# Changing a minibinder against RelE

The target is the addiction module toxin RelE from Rhodospirillales.

Target sequence: MDEAPHTVVETKAFMAESRRCMTEDERFAAISMIAADPQCGPRIEGGGGIRKVRFGIGGRGKRGGVRIVYYYHHAEVPVFLLTVFAKNEKSDLGRVELAALAKIATKLAENYGGAK

Starting binder: MIFSDKFRKLRIALNDLVLRKSKPSVDFEFDSEKKVIKIYVSGDSADQAYSIFYKGRGKDEVFDDVLKVLEKYQDKDDINYKKLKDLLDLLLKQ

A model of the two together, with the target as the first chain:
Amino acid sequence: MDEAPHTVVETKAFMAESRRCMTEDERFAAISMIAADPQCGPRIEGGGGIRKVRFGIGGRGKRGGVRIVYYYHHAEVPVFLLTVFAKNEKSDLGRVELAALAKIATKLAENYGGAK
Amino acid sequence: MIFSDKFRKLRIALNDLVLRKSKPSVDFEFDSEKKVIKIYVSGDSADQAYSIFYKGRGKDEVFDDVLKVLEKYQDKDDINYKKLKDLLDLLLKQ
């Protein structure tokens, strides 16, 4: 029972970072996966709707993969892709980074929906 | 081989419809095989790329999603709603 895929918005930061670590086909596959199931990545504790999902690249499973950080609140607001990093560059987000991303995500959702 | 000339002309018509205003720049792209409409917004305070998936969706639902994006960046008086709907109906027919 698939719902219609959600609208996905790539932020400037996500576009810049994804060009460094993903091909266009890999980026589209990741966007499609998240659009079909915005809850595919677990919520980050204390992130206010920010989620993180692992995505394999280069066809080698998760060893060379990336972690995509995105925001999902509910169906009336698009999913926002906030950033992405290679698995071996960063083990996790710091508390300050997470708070900054949460503020960005909230502003993006408010500007898009208006009505919430 | 896809008949890309037909889709190129449709893309150009969509972009002409919205590019009559100088800022921010709004640019349509689409991929009929992947059933996605891309809307790029640039030249404002934040660049963004929207992916609107239209496979299996009603024409009015897709039109409303596209319009919601356009109305954020275009004055409603500058939007030719009928022409936009006609062009999107052609796309969704494919």

All structures and binding outcomes here are computed predictions, untested by experiment.

## The central strand and its flanks

Step 1. Which way does affinity move with K34F/F53P?

Prediction: Sharply downward. On the binder's third strand, F53 lies against target P5, F28, I31, S32 and A35, whereas proline reaches only P5 and H6. Loop residue F34 keeps target F28 and adds A29. The lost aromatic ring and proline's poor fit in strands probably outweigh that gain.

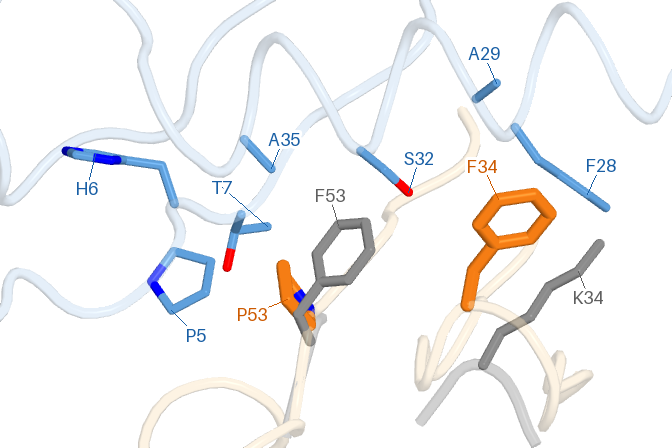
F53P/K34F near target P5, H6 and F28, with old side chains gray, new ones orange and target residues blue. Each close-up shows one of several predicted models, with close polar atoms joined by dashes; the text goes by what most predictions agree on, which may be fewer bonds.

Step 2. Claim: V69T/K72R binds better than the starting design. Agree or disagree?

Prediction: Disagree; it is about equal. In the binder's second helix, R72 repeats lysine's contact with target Y112 and its hydrogen bond to the N111 backbone. T69 merely grazes Y112.

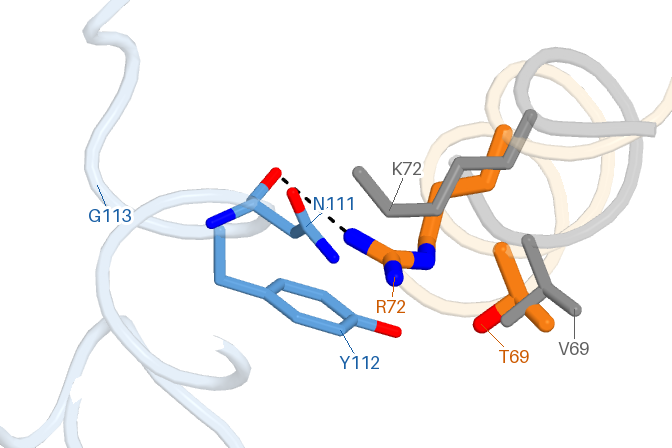
K72R/V69T near target N111 and Y112.

Step 3. Is binding worse or better with A49N/K72Q?

Prediction: Better, and this becomes the current lead. Strand residue N49 keeps alanine's backbone bond to target E10, and its longer side chain reaches M15. Q72 only brushes target N111 and Y112, and binder K38 trades its salt bridge with target E10 for contact with F28. Neither change can be credited alone.

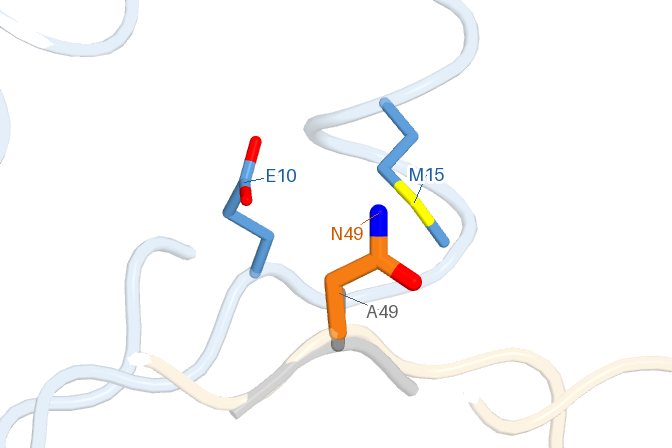
A49N beside target E10 and M15.

Step 4. What does D47E/K68E do to target engagement?

Prediction: Probably little. Loop residue E47 keeps the backbone bond to target K12 and adds contact with M15. Helix residue 68 still rests on target Y112 despite its reversed charge, suggesting that a positive charge is unnecessary there.

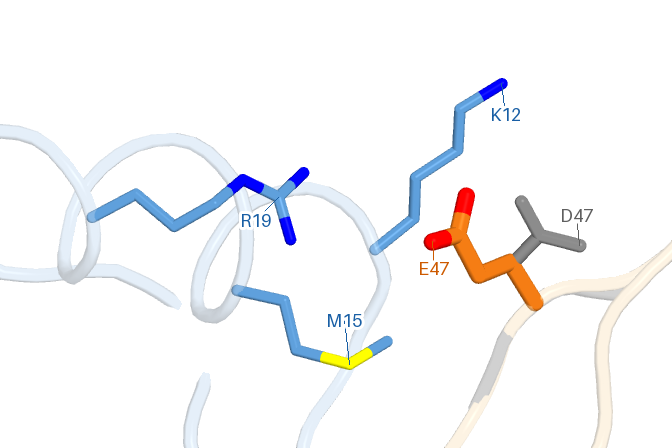
D47E near target K12, M15 and R19.

Step 5. With I52S/F53Y, does the binder hold on any differently?

Prediction: Yes, it holds far less well, and the model cannot place it reliably. In the current lead, I52 contacts target T7, while F53 meets F28, I31 and A35. Both changes add hydroxyls, which may suit this largely nonpolar contact poorly.

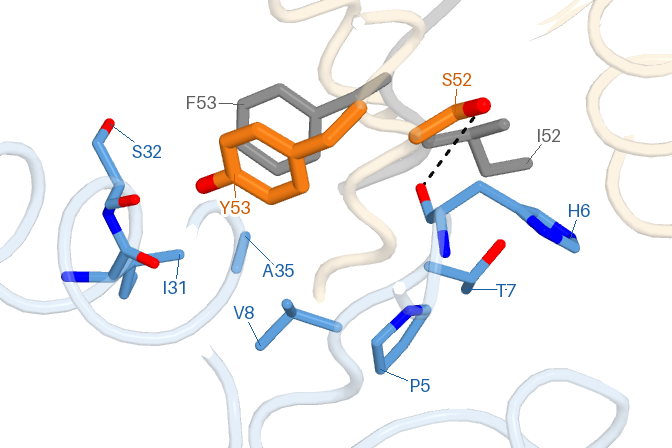
F53Y/I52S near target T7, I31 and A35.

Step 6. In which direction does K34N/E61W shift affinity?

Prediction: Downward. N34 still touches target F28, while helix residue W61 loses glutamate's faint contact with H6. These small differences do not clearly explain the decline.

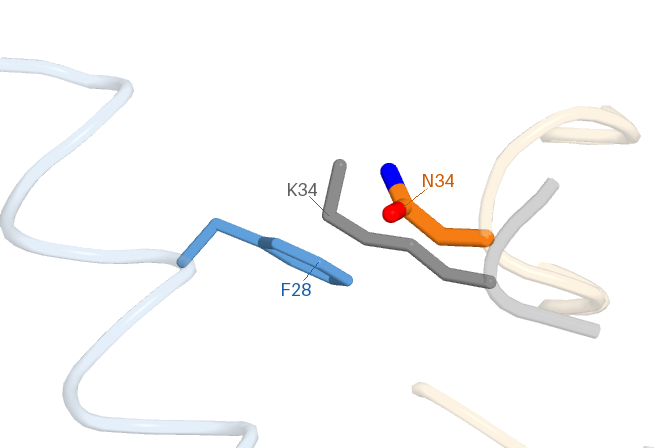
K34N beside target F28.

Step 7. Claim: I52V/K68A outbinds the current lead. Agree or disagree?

Prediction: Disagree; it binds worse. Both side chains shorten, leaving V52 only skimming target T7 and A68 only skimming Y112. Less buried surface is a plausible cause.

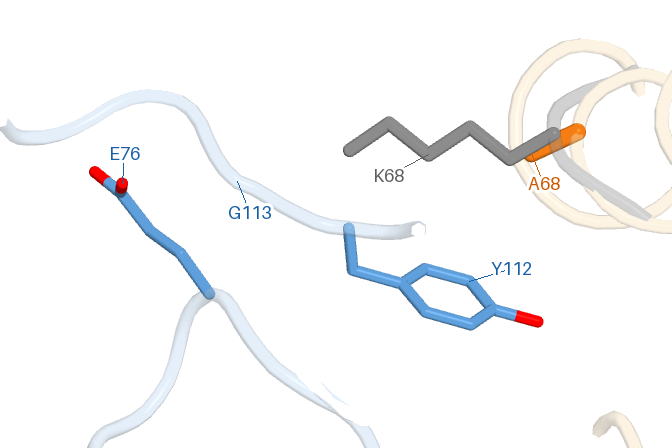
K68A near target E76 and Y112.

Step 8. Does N49S/D65T make binding worse or better?

Prediction: Neither. S49 keeps the backbone bond to target E10 but loses M15, while binder K38 regains its salt bridge to E10. Helix residue T65, like aspartate, makes only glancing contacts. The M15 contact from position 49 appears dispensable.

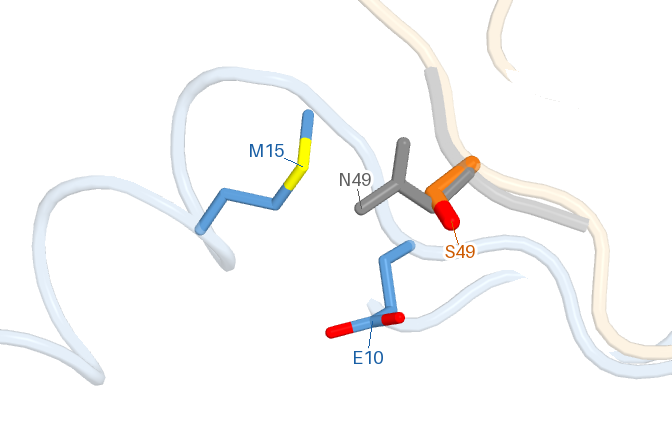
N49S beside target E10 and M15.

Step 9. What follows for target engagement from K68L/Q72H?

Prediction: Probably much weaker engagement. Yet L68 still lies against target Y112, H72 hydrogen-bonds to the N111 backbone, and binder Y50 gains a bond to Y112. The contacts do not account for this result.

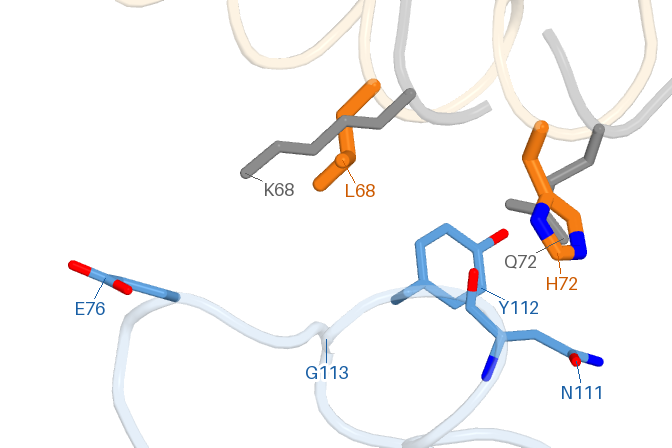
Q72H/K68L near target N111 and Y112.

Step 10. Does swapping in F53Q/D65E alter the binder's hold?

Prediction: Yes, it loosens. Q53 touches target P5 and A35 but gives up F28, I31 and the backbone bond to H6. E65 gains a hydrogen bond to target T7, which apparently cannot offset the lost hydrophobic contact.

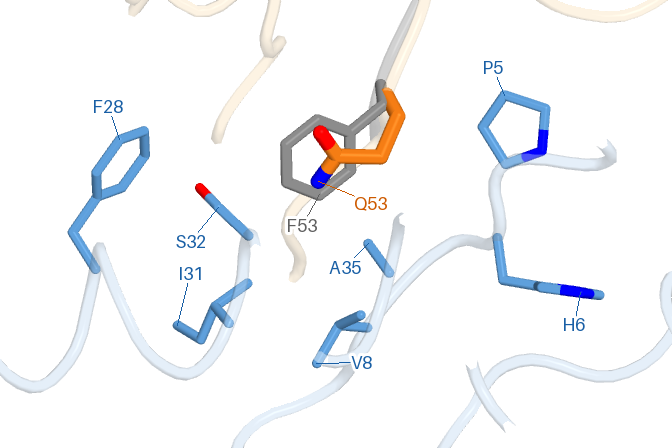
F53Q near target P5, F28, I31 and A35.

Step 11. Where does affinity go with K38L/F53W?

Prediction: Down. W53 reaches target P5, F28, S32 and A35 but loses I31 and the H6 backbone bond, so the larger ring may fit less well. On the binder's second strand, L38 makes less contact with F28 than lysine does.

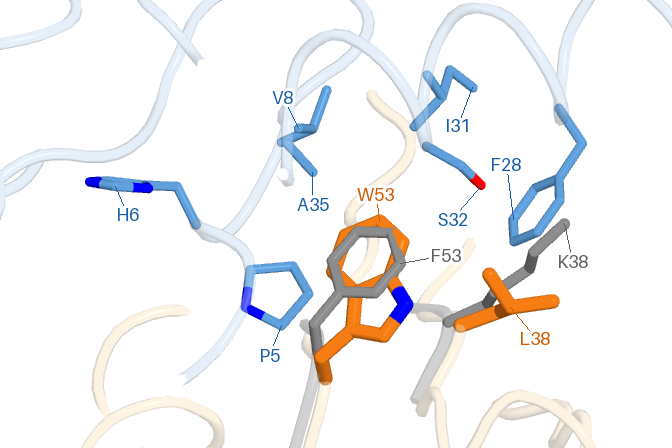
F53W/K38L near target F28, I31 and S32.

## The loop, the helix and the strand between them

Step 12. Claim: D47V/K68Q improves on the current lead. Agree or disagree?

Prediction: Agree, it binds better and becomes the current lead. V47 leaves target K12 for V9, a nonpolar partner suited to valine. Binder A46 takes over the backbone bond to K12, and binder Q48 gains one to E10. Q68 maintains contact with target Y112. The rearranged loop may explain the gain, though the changes are not tested separately.

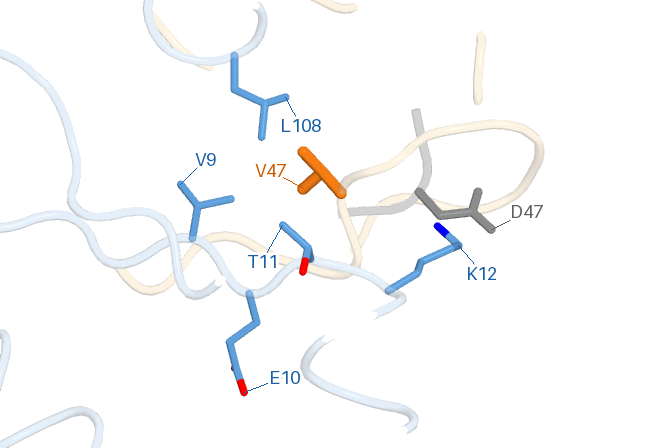
D47V near target V9, E10 and K12, with the old binder laid onto the new pose.

Step 13. Is binding better or worse with F53L/Q68R?

Prediction: Worse. L53 keeps target F28 and bonds to the H6 backbone but loses I31 and A35, perhaps because it fills less space. R68 retains target Y112 and adds a bond to the E76 backbone, while binder Q72 loses target N111. New salt bridges elsewhere do not rescue the variant.

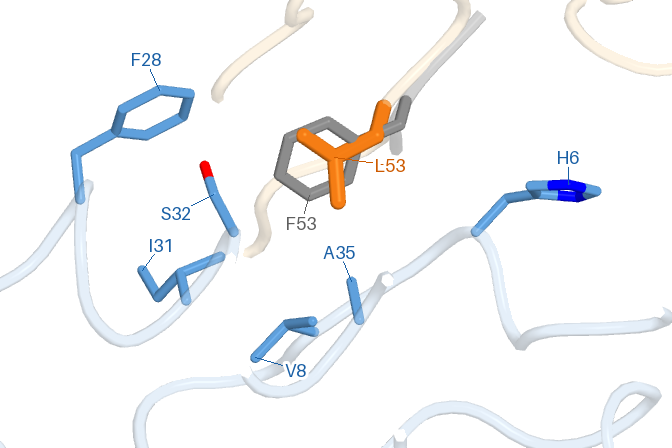
F53L near target F28, I31 and A35.

Step 14. How does D65N/Q72N affect target engagement?

Prediction: It probably weakens. In the current lead, Q72 hydrogen-bonds to target N111 and Y112. Asparagine, one carbon shorter, touches Y112 but makes neither bond, suggesting insufficient reach. Position 65 grazes target T7 either way.

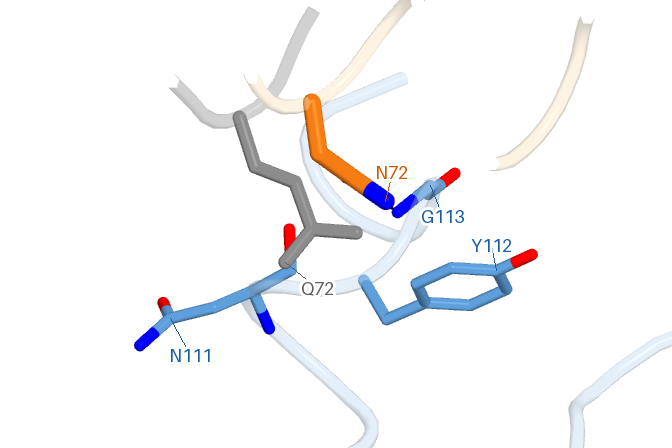
Q72N beside target N111 and Y112.

Step 15. Does the R57N/Q68A variant grip the target any differently?

Prediction: Yes, far more weakly, with no dependable binding mode. Loop residue R57 only brushes target P5 in the current lead, whereas Q68 rests against Y112. Alanine's short reach may matter, as in step 7, but R57N could also contribute.

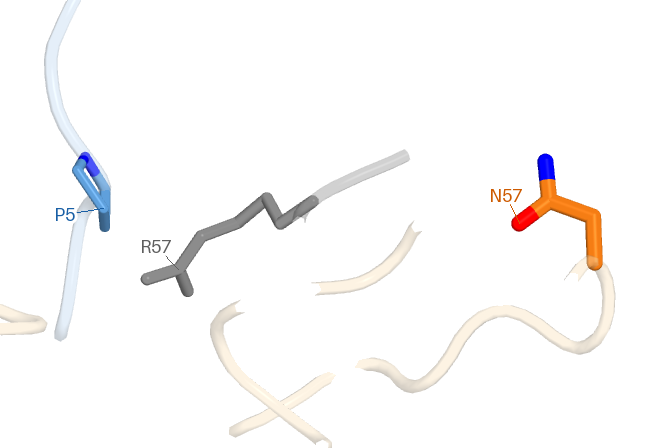
R57N near target P5, with the variant laid onto the earlier design's pose.

Step 16. Which way does G43F/Y50F move affinity?

Prediction: Steeply downward, and the pose becomes uncertain. In the current lead, strand residue Y50 covers target T7 and V9, and loop residue G43 lies just within reach of K12. Removing the hydroxyl or crowding the glycine site could be responsible.

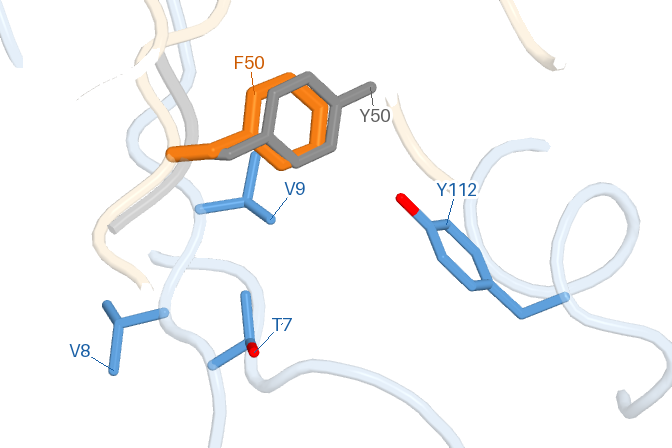
Y50F near target T7, V9 and Y112.

Step 17. Claim: S51Q/E61D is a better binder than the current lead. Agree or disagree?

Prediction: Disagree; the two are about level. Strand residue Q51 keeps the backbone bond to target V8 and adds a hydrogen bond to E10, while binder Q72 loses both of its hydrogen bonds, so the effects may cancel. Position 61 stays clear of the target.

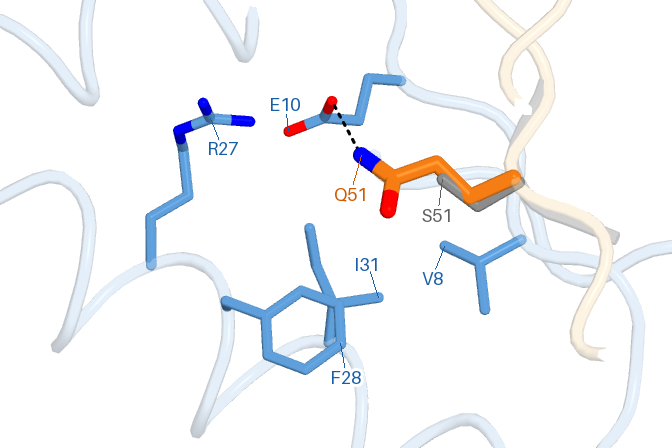
S51Q near target V8 and E10.

Step 18. Does binding come out worse or better with Y50K/Q72M?

Prediction: Much worse, and no trustworthy complex emerges. Lysine replaces the ring over target T7 and V9 with a flexible, charged chain, and methionine lacks the amide that suits N111 and Y112. Either loss could matter.

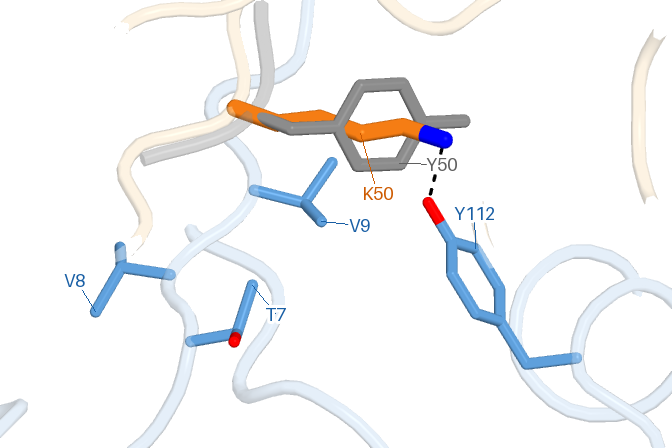
Y50K near target T7, V9 and Y112.

Step 19. What is the consequence of N49D/Y50F for target engagement?

Prediction: Probably far weaker engagement, again without a settled pose. N49 hydrogen-bonds to target E10, which aspartate would likely repel. Y50F also appears in step 16, casting suspicion on the missing hydroxyl without proving its role.

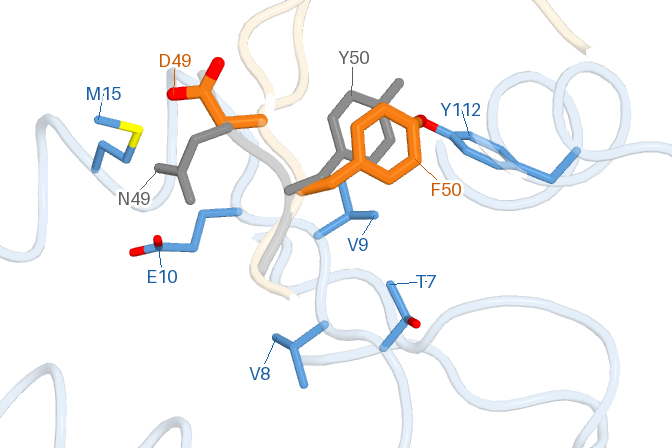
N49D/Y50F near target T7, V9 and E10.

## The whole interface

The best design comes from step 12 and carries D47V/A49N/K68Q/K72Q. It has a confidently modelled interface and is predicted to bind far better than the starting design.

Final binder: MIFSDKFRKLRIALNDLVLRKSKPSVDFEFDSEKKVIKIYVSGDSAVQNYSIFYKGRGKDEVFDDVLQVLEQYQDKDDINYKKLKDLLDLLLKQ

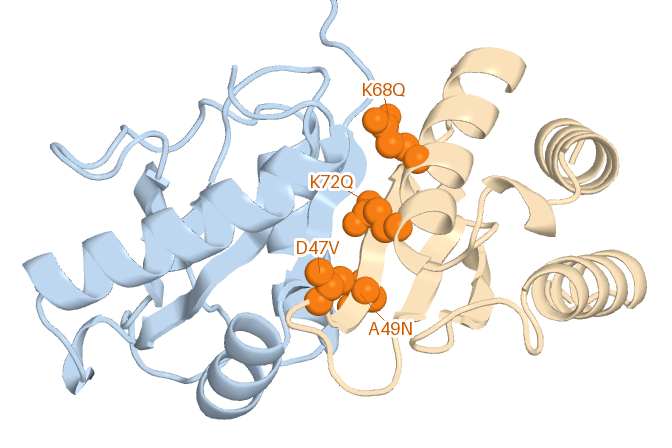
The final complex, with the target pale blue, the binder pale orange and side chains that differ from the start as orange spheres.

The predictions favor a binder that pairs its backbone with the target's strand: binder S51 with target V8, Q48 and N49 with E10, and A46 with K12 just beyond. Along this stretch they favor binder V47 against target V9, a small neutral polar residue at 49, Y50 over target T7 and V9, and I52 against T7.

On one flank, the predictions favor phenylalanine at binder position 53 against target F28, I31 and A35, with binder K34 and V36 also touching F28. On the other, they favor glutamines at 68 and 72, long enough to reach target Y112 and, from 72, to hydrogen-bond with N111 and Y112.

Because every step pairs two changes, the cautions are inferences. The predictions argue against replacing binder F53 or Y50, shortening 52, 68 or 72 too far, and placing an acid at 49 beside target E10. Extra hydrogen bonds or salt bridges alone do not ensure better predicted binding.